# Fitting a minibinder to a DUF3293 protein

The binding site on the DUF3293 domain-containing protein from Acetobacter mixes hydrophobic side chains with positively charged arginines and exposed backbone. A binder must cover the greasy patches while leaving the polar groups a partner or access to water.

Target sequence: MGRVRVLSPALFRAYCLTAYRAGALDVRVGRRARNVTERGDIVFLSACNPGGRRYPDRWNGRMMERLSEQLRRYDYIAGEGRLGRWAESLVAARMPLAKSLCLARLFRQNGVVLVRRDQIARLILLR

Starting design, a helical minibinder of 75 residues: NRDEFDFALLRLKFRFFEEAERGDPIEAARRFIRRLRALARRHRRDAEALTLVRVHIRAARRRIRAVRALRRRRR

Folding the sequences together gives this model.
Amino acid sequence: MGRVRVLSPALFRAYCLTAYRAGALDVRVGRRARNVTERGDIVFLSACNPGGRRYPDRWNGRMMERLSEQLRRYDYIAGEGRLGRWAESLVAARMPLAKSLCLARLFRQNGVVLVRRDQIARLILLR
Amino acid sequence: NRDEFDFALLRLKFRFFEEAERGDPIEAARRFIRRLRALARRHRRDAEALTLVRVHIRAARRRIRAVRALRRRRR
């Protein structure tokens, strides 16, 4: 069987139902972010579970450490994406969208979530 | 007007994945690209909207290539 995987409709719907939480932030795709008082882009970004496949916790931990090394020049806080019992580690970072997309590609992620004051949260797809 | 673009883009993504699930994912992606172009025309003065549309068109093209590659492996 081929090992080329595409983002499934079920996984896309799961991203849209996921609660993205970090510090005071609690956002969902398509809803306005609460507690965003400062201007500028906030991006939710993970290095966990590339391609939407589940990986062991230790592996995901190492990937998140590598992501943190790439983020050392940016303000970021640790958080999680949660849907029911499922949770995935992520960060909320103050950084340009274009840079976040480069990092998401490096870590083989399906997308990022862009948050701005007074706007709905957006899932930006890479594939 | 900003809300209008954001909700329209989100609706197009839901429609794309729904159509891809029920039918041919390549045809669903082609319809998605056409609808994204129409959305871009409605928001042609919004540079960020155009950027987001282009990102999503590229993603849809990658998906078409991925589906074609998968189909070649099955045959």

All structures and binding outcomes here were predicted by computer, and none was measured. A script chose the mutations, building each candidate on the best design so far. Residues belong to the binder unless labelled as the target's.

## 1. p.Asp6Ser + p.Arg63Gln

Asp6, in helix 1, touched target Ile120 and formed a salt bridge with target Arg122. Arg63, in helix 3, lay against target Val6 and Leu7, hydrogen-bonding to the latter's backbone. The candidate scored far below the starting design. No reliable binding pose emerged, and either mutation could have been responsible.

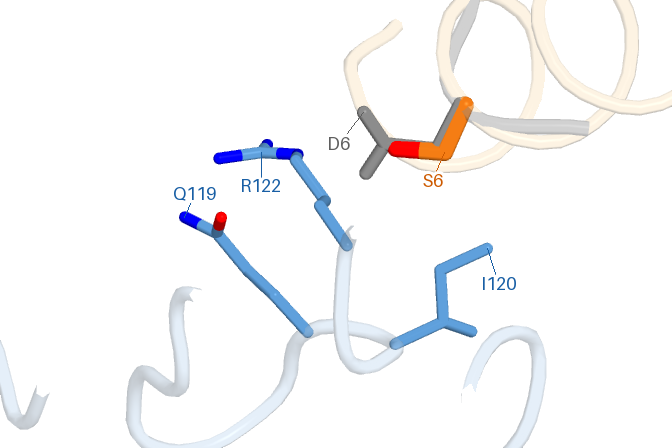
The p.Asp6Ser mutation is overlaid on the earlier pose near target Ile120 and Arg122, with the old side chain gray, the new one orange and target residues blue. The close-ups each come from a single predicted structure, whose polar contacts are dashed; only those that persist from model to model count as bonds in the text.

## 2. p.Arg63Tyr

Tyrosine replaced the arginine beside target Val6 and Leu7. The predicted loss was large. The binder could not be placed with confidence; perhaps this particular design could not spare the arginine's contacts.

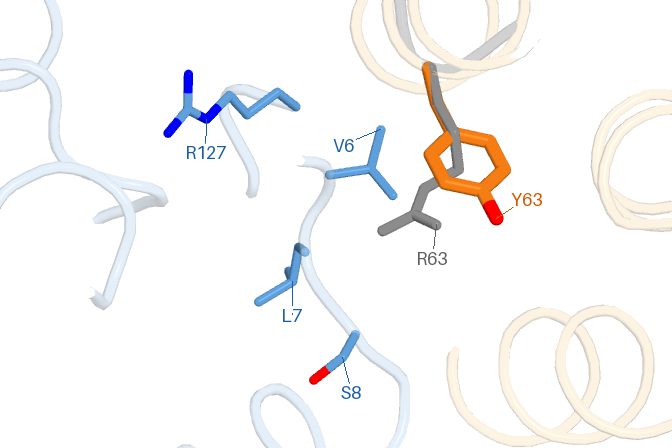
The p.Arg63Tyr mutation is overlaid on the earlier pose near target Val6, Leu7 and Arg127.

## 3. p.Glu18Asp

Glu18, in helix 1, had no consistent target contact before being shortened. This candidate scored below the starting design, and its pose was uncertain. Contacts did not explain the loss, although aspartate's poorer fit to helices might.

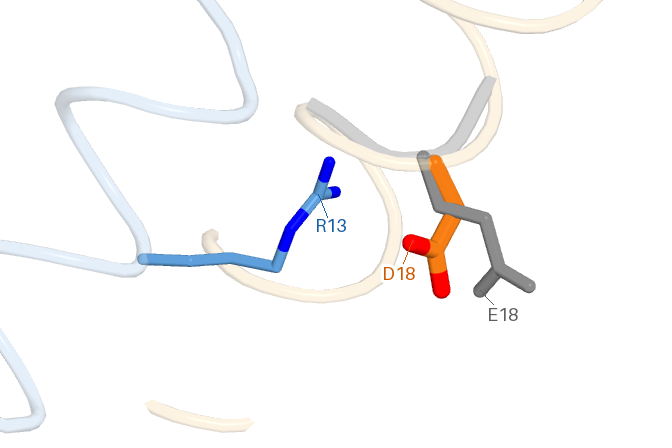
The p.Glu18Asp mutation is superimposed on the earlier pose beside target Arg13.

## 4. p.Arg73Gln

Arg73, near the end of helix 3, rested against target Gly2. Neutral glutamine brought a large predicted loss and no dependable pose. So modest an original contact offered little explanation.

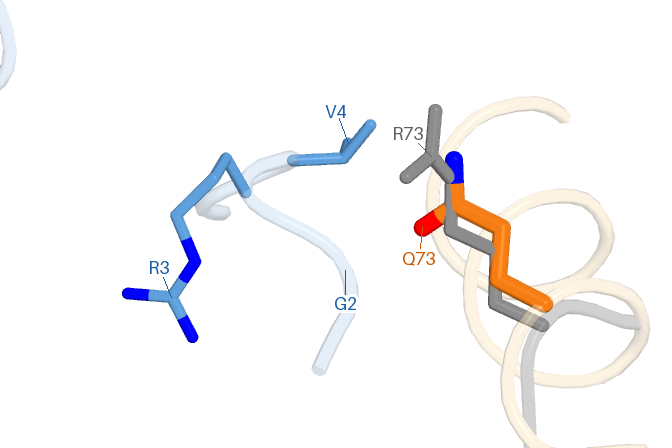
The p.Arg73Gln mutation is mapped onto the earlier pose near target Gly2, Arg3 and Val4.

## 5. p.Glu21Leu + p.Glu48Asn

Glu21, in helix 1, touched target Pro9 and paired with target Arg13, while Glu48, in helix 3, paired with target Arg116. With both charges removed, the candidate scored far below the starting design. Its placement was unresolved. Forfeiting the salt bridges was a plausible cause, though the mutations' effects could not be separated.

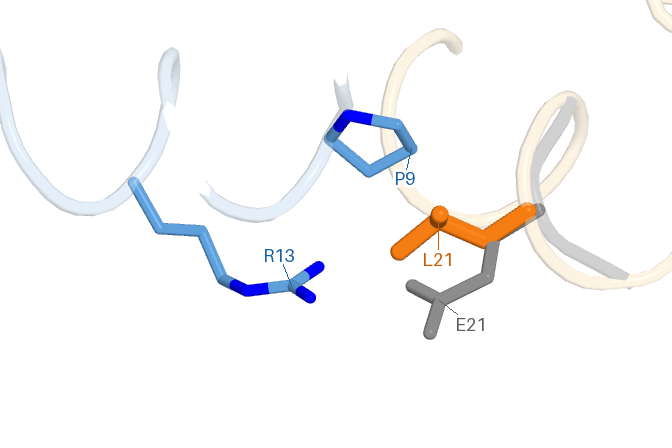
The p.Glu21Leu mutation is overlaid on the earlier pose beside target Pro9 and Arg13.

## 6. p.Asp6Glu

This mutation lengthened the acid next to target Ile120 and Arg122 by one carbon. A large predicted loss followed, with no trustworthy pose. Because the charge was unchanged, the side chain's reach probably mattered: salt bridges depend on geometry too.

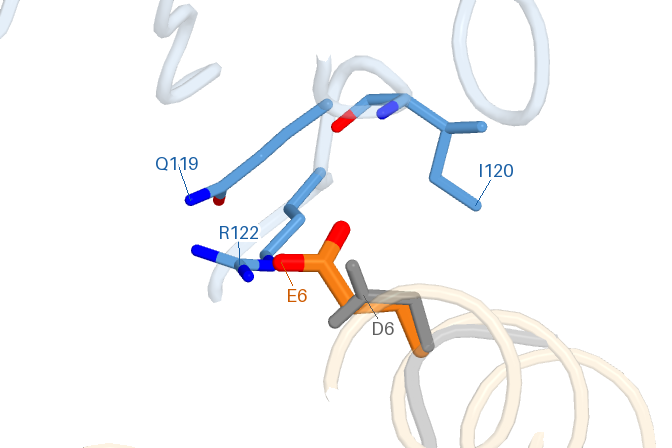
The p.Asp6Glu mutation is superimposed on the earlier pose near target Ile120 and Arg122.

## 7. p.Arg62Met

Arg62, in helix 3, hydrogen-bonded to the backbone of target Leu126 but sat near the like charge of target Arg105. Methionine scored far below it and left the pose in doubt. The hydrogen bond, which methionine's side chain cannot donate, may have outweighed any repulsion.

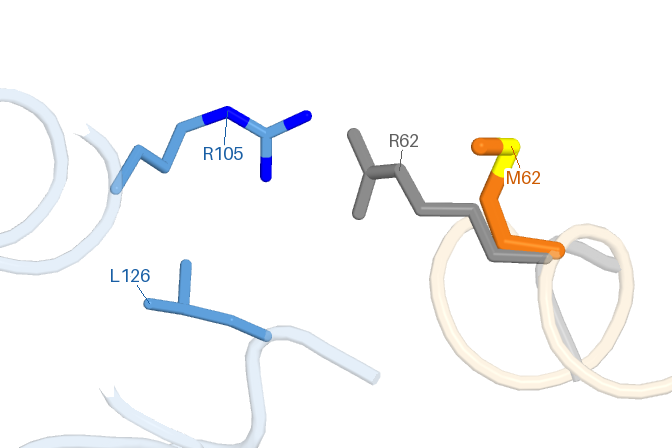
The p.Arg62Met mutation is mapped onto the earlier pose beside target Arg105 and Leu126.

## 8. p.Glu48Arg

The charge of Glu48, the salt-bridge partner of target Arg116, was reversed. The result was a large predicted loss. No reliable complex was obtained, but attraction had probably turned into repulsion at this arginine-rich patch.

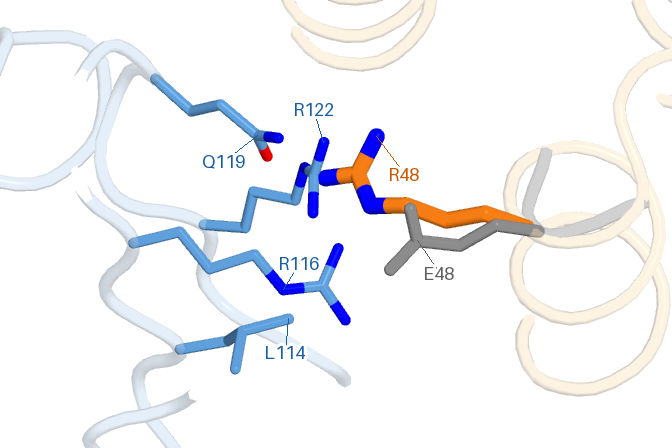
The p.Glu48Arg mutation is overlaid on the earlier pose near target Arg116 and Arg122.

## 9. p.Lys13Gln

Lys13, in helix 1, contacted target Phe12 and Leu125 and hydrogen-bonded to the backbone of target Leu123. The glutamine candidate scored far above the starting design and became the best design so far.

Gln13 kept the hydrogen bond and the contact with target Phe12, though not with target Leu125. Leu10 now met target Val29, and Leu52 shifted from target Arg122 to target Ile124. A neutral amide probably satisfied the backbone without the cost of burying a charge among hydrophobic residues.

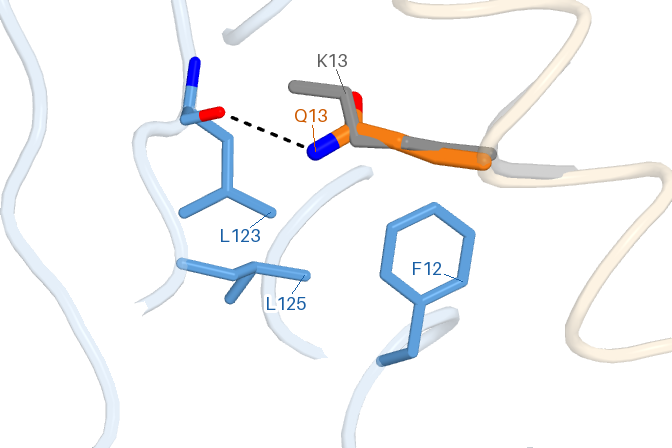
The p.Lys13Gln mutation is shown with target Phe12, Leu123 and Leu125.

## 10. p.Arg63Ile

With Gln13 carried forward, isoleucine replaced Arg63, which touched target Val6 and Leu7 and bonded to the latter's backbone. The predicted loss was large, and the binding arrangement was uncertain. A short, β-branched side chain may have suited this target loop poorly.

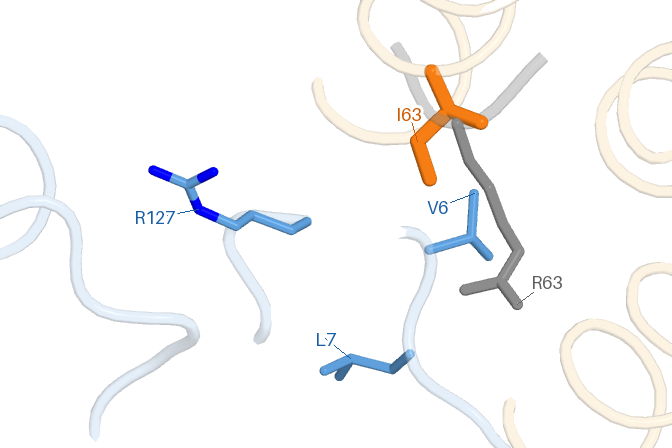
The p.Arg63Ile mutation appears with target Val6, Leu7 and Arg127.

## 11. p.Leu70Val

Leu70, in helix 3, leaned on target Val4. With valine there, the candidate scored far below the best design so far. Val70 only grazed target Val4, which Ala66 now contacted. Phe17 lost target Ser8, and Glu21 lost its salt bridge to target Arg13. Valine was probably too short to replace leucine's packing.

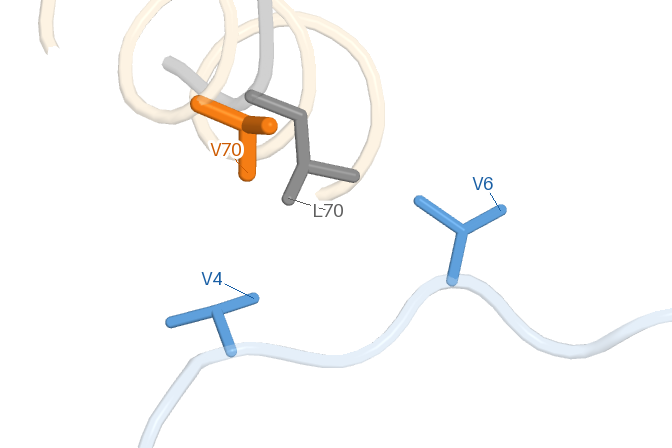
The p.Leu70Val mutation is shown beside target Val4 and Val6.

## 12. p.His56Phe + p.Ala69Leu

In helix 3, His56 lay against target Ile124 and Leu125 and hydrogen-bonded to the latter's backbone, while Ala69 just brushed target Val4. Together the mutations gave a large predicted loss. Leu69 made fuller contact with target Val4, but Phe56 retained only target Ile124. The missing hydrogen bond was a likely cause, although neither mutation was tested alone.

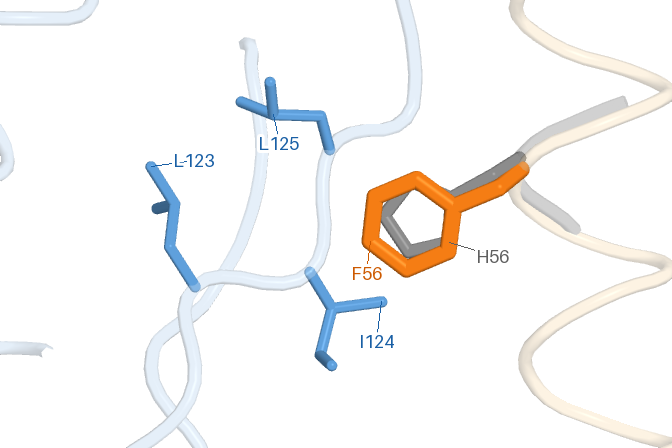
The p.His56Phe mutation appears with target Leu123, Ile124 and Leu125.

## 13. p.Phe14Met

Phe14, in helix 1, covered Phe12 and Cys16 on a target helix. The methionine candidate scored far below the best design so far. Met14 touched target Phe12 and Arg13 but missed target Cys16. Elsewhere, Phe17 lost target Ser8 and Leu52 regained target Arg122. A flexible chain apparently substituted poorly for the broad, rigid ring.

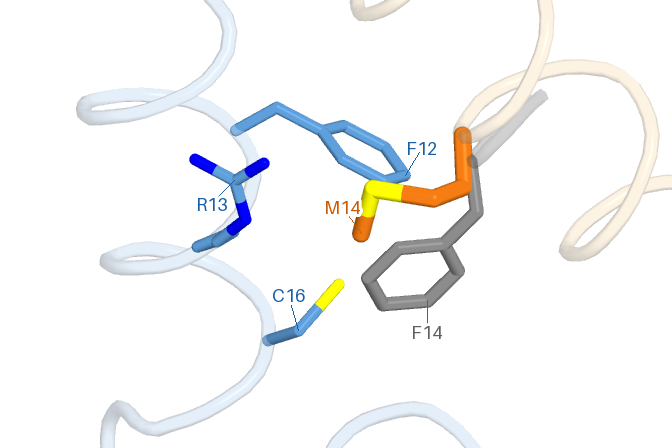
The p.Phe14Met mutation is shown with target Phe12, Arg13 and Cys16.

## 14. p.Glu48Val + p.Leu52Phe

Glu48 paired with target Arg116, and Leu52, one helical turn away, touched target Ile124. Changing both produced a large predicted loss and no convincing pose. Removal of the acid, crowding by the ring, or both could have contributed.

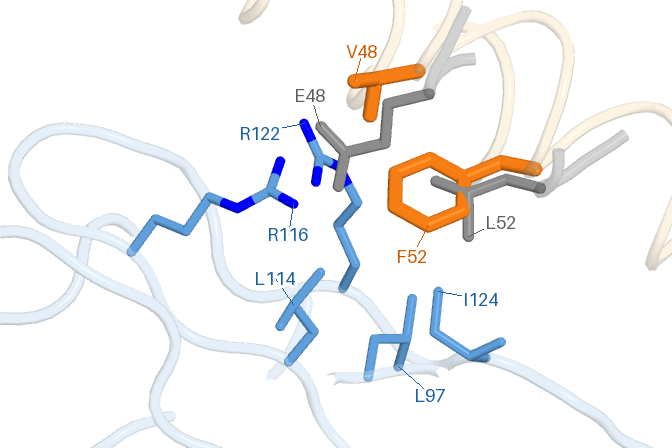
The mutations p.Glu48Val + p.Leu52Phe appear near target Leu97, Arg116, Arg122 and Ile124.

## 15. p.Phe7Arg

Phe7, in helix 1, rested on target Ile120. Arginine gave a predicted gain and joined Gln13 in the best design so far. Arg7 touched the same residue, so the contacts did not explain the improvement. Its hydrocarbon stem may have preserved the packing while its charged tip suited the surrounding water.

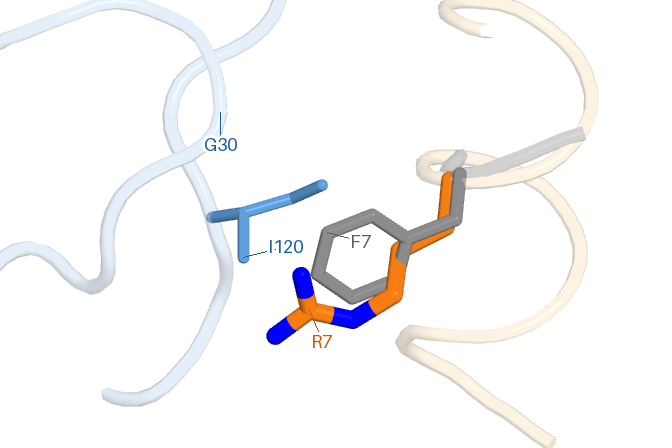
The p.Phe7Arg mutation is shown beside target Gly30 and Ile120.

## 16. p.Arg63Ile

This mutation recurred with Arg7 present, where Arg63 touched target Val6 and bonded to the backbone of target Leu7. It scored far below the best design so far.

Ile63 contacted target Val6 and Arg127 without that bond. Target Arg13 switched its salt bridge from Glu21 to Glu18 and met Phe14, while Gln13 gained target Leu125. Asp6 lost target Ile120, and Phe17 lost target Ser8. These scattered changes suggested that isoleucine altered how the whole binder sat.

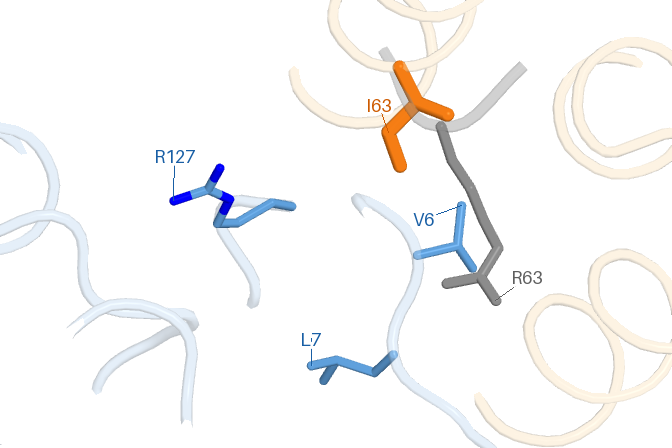
The p.Arg63Ile mutation is drawn with target Val6, Leu7 and Arg127.

## 17. p.Arg2Tyr + p.Phe17Gln

In helix 1, Arg2 touched target Gln119, and Phe17 nestled among target Leu7, Ser8, Pro9, Phe12 and Leu125. The pair of mutations brought a large predicted loss, with no well-defined pose. A polar amide probably suited that mostly hydrophobic pocket poorly, though Tyr2 may have contributed.

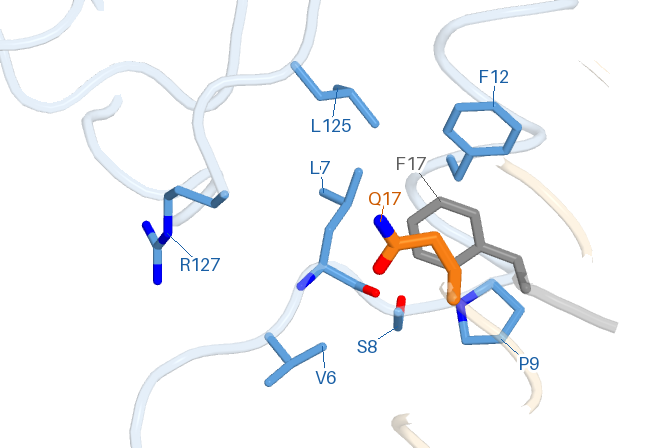
The p.Phe17Gln mutation appears among target Leu7, Pro9, Phe12 and Leu125.

## 18. p.Phe17Tyr + p.Leu52Ile

Phe17 acquired a hydroxyl in the same pocket, and Leu52, against target Ile124, became its β-branched isomer. The candidate scored far below the best design so far. Tyr17 kept the pocket contacts except target Ser8, Ile52 still met target Ile124, and Arg63 gained a hydrogen bond to the backbone of target Arg127. Such small changes left the loss largely unexplained; a buried hydroxyl or the altered branching might have been costly.

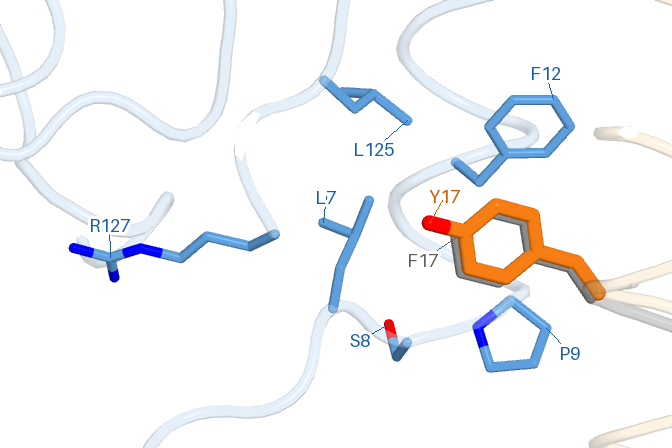
The p.Phe17Tyr mutation is shown among target Leu7, Ser8, Pro9, Phe12 and Leu125.

## 19. p.Arg63Tyr + p.Val67Ser

Arg63 contacted target Val6 and bonded to the backbone of target Leu7, while Val67, a turn further along helix 3, scarcely reached target Val6. This candidate scored above the best design so far, and both mutations were kept.

Tyr63 lay against target Val6 without the hydrogen bond, and Ser67 remained marginal. Gln13 gained target Leu125 and Leu70 gained target Val6, suggesting a snugger fit. Tyrosine alone had been a large predicted loss in the starting design, so the difference may have come from Ser67, the earlier mutations, or their combination.

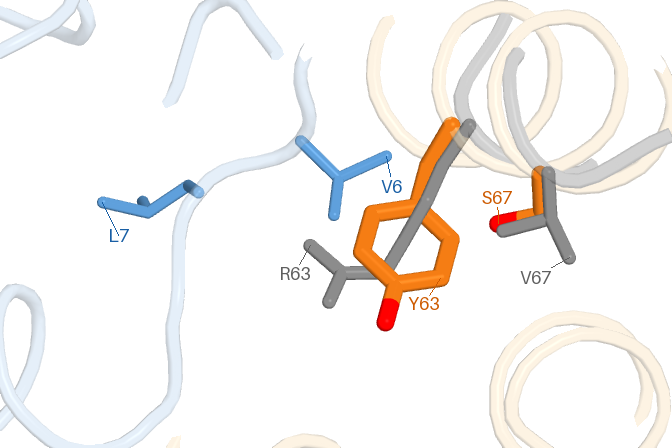
The mutations p.Arg63Tyr + p.Val67Ser appear beside target Val6 and Leu7.

## What this target wants from a binder

Candidate 19 was the best overall. It carried p.Phe7Arg + p.Lys13Gln + p.Arg63Tyr + p.Val67Ser and scored far above the starting design, with a confidently modelled interface.

Final sequence: NRDEFDRALLRLQFRFFEEAERGDPIEAARRFIRRLRALARRHRRDAEALTLVRVHIRAARRYIRASRALRRRRR

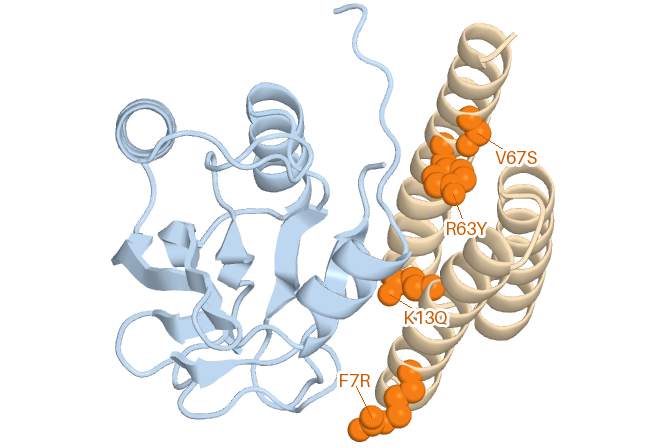
The final complex shows the target in pale blue, the binder in pale orange and the mutated side chains as orange spheres.

The predictions favor an interface carried by helices 1 and 3. Its hydrophobic center has phenylalanines at 14 and 17 around target Phe12, supported by Leu52 on target Ile124 and, farther out, Leu70 on target Val4 and Val6. The target's backbone at Leu123, Leu125 and Leu126 is best served by the binder's hydrogen-bonding Gln13, His56 and Arg62, with neutral glutamine strongly preferred to lysine at 13.

Around that center, the favored design sets Asp3, Asp6, Glu21 and Glu48 against target arginines and has arginine rather than phenylalanine at 7. Tyr63 was favored only alongside Ser67, Gln13 and Arg7.

The predictions argue against lengthening Asp6, reversing the charge at 48, shortening Glu18 or Leu70, and placing methionine at 14 or 62, isoleucine at 63 or glutamine at 73. Replacements at 17, 21, 52 and 56 also look risky, although that evidence came only from paired mutations.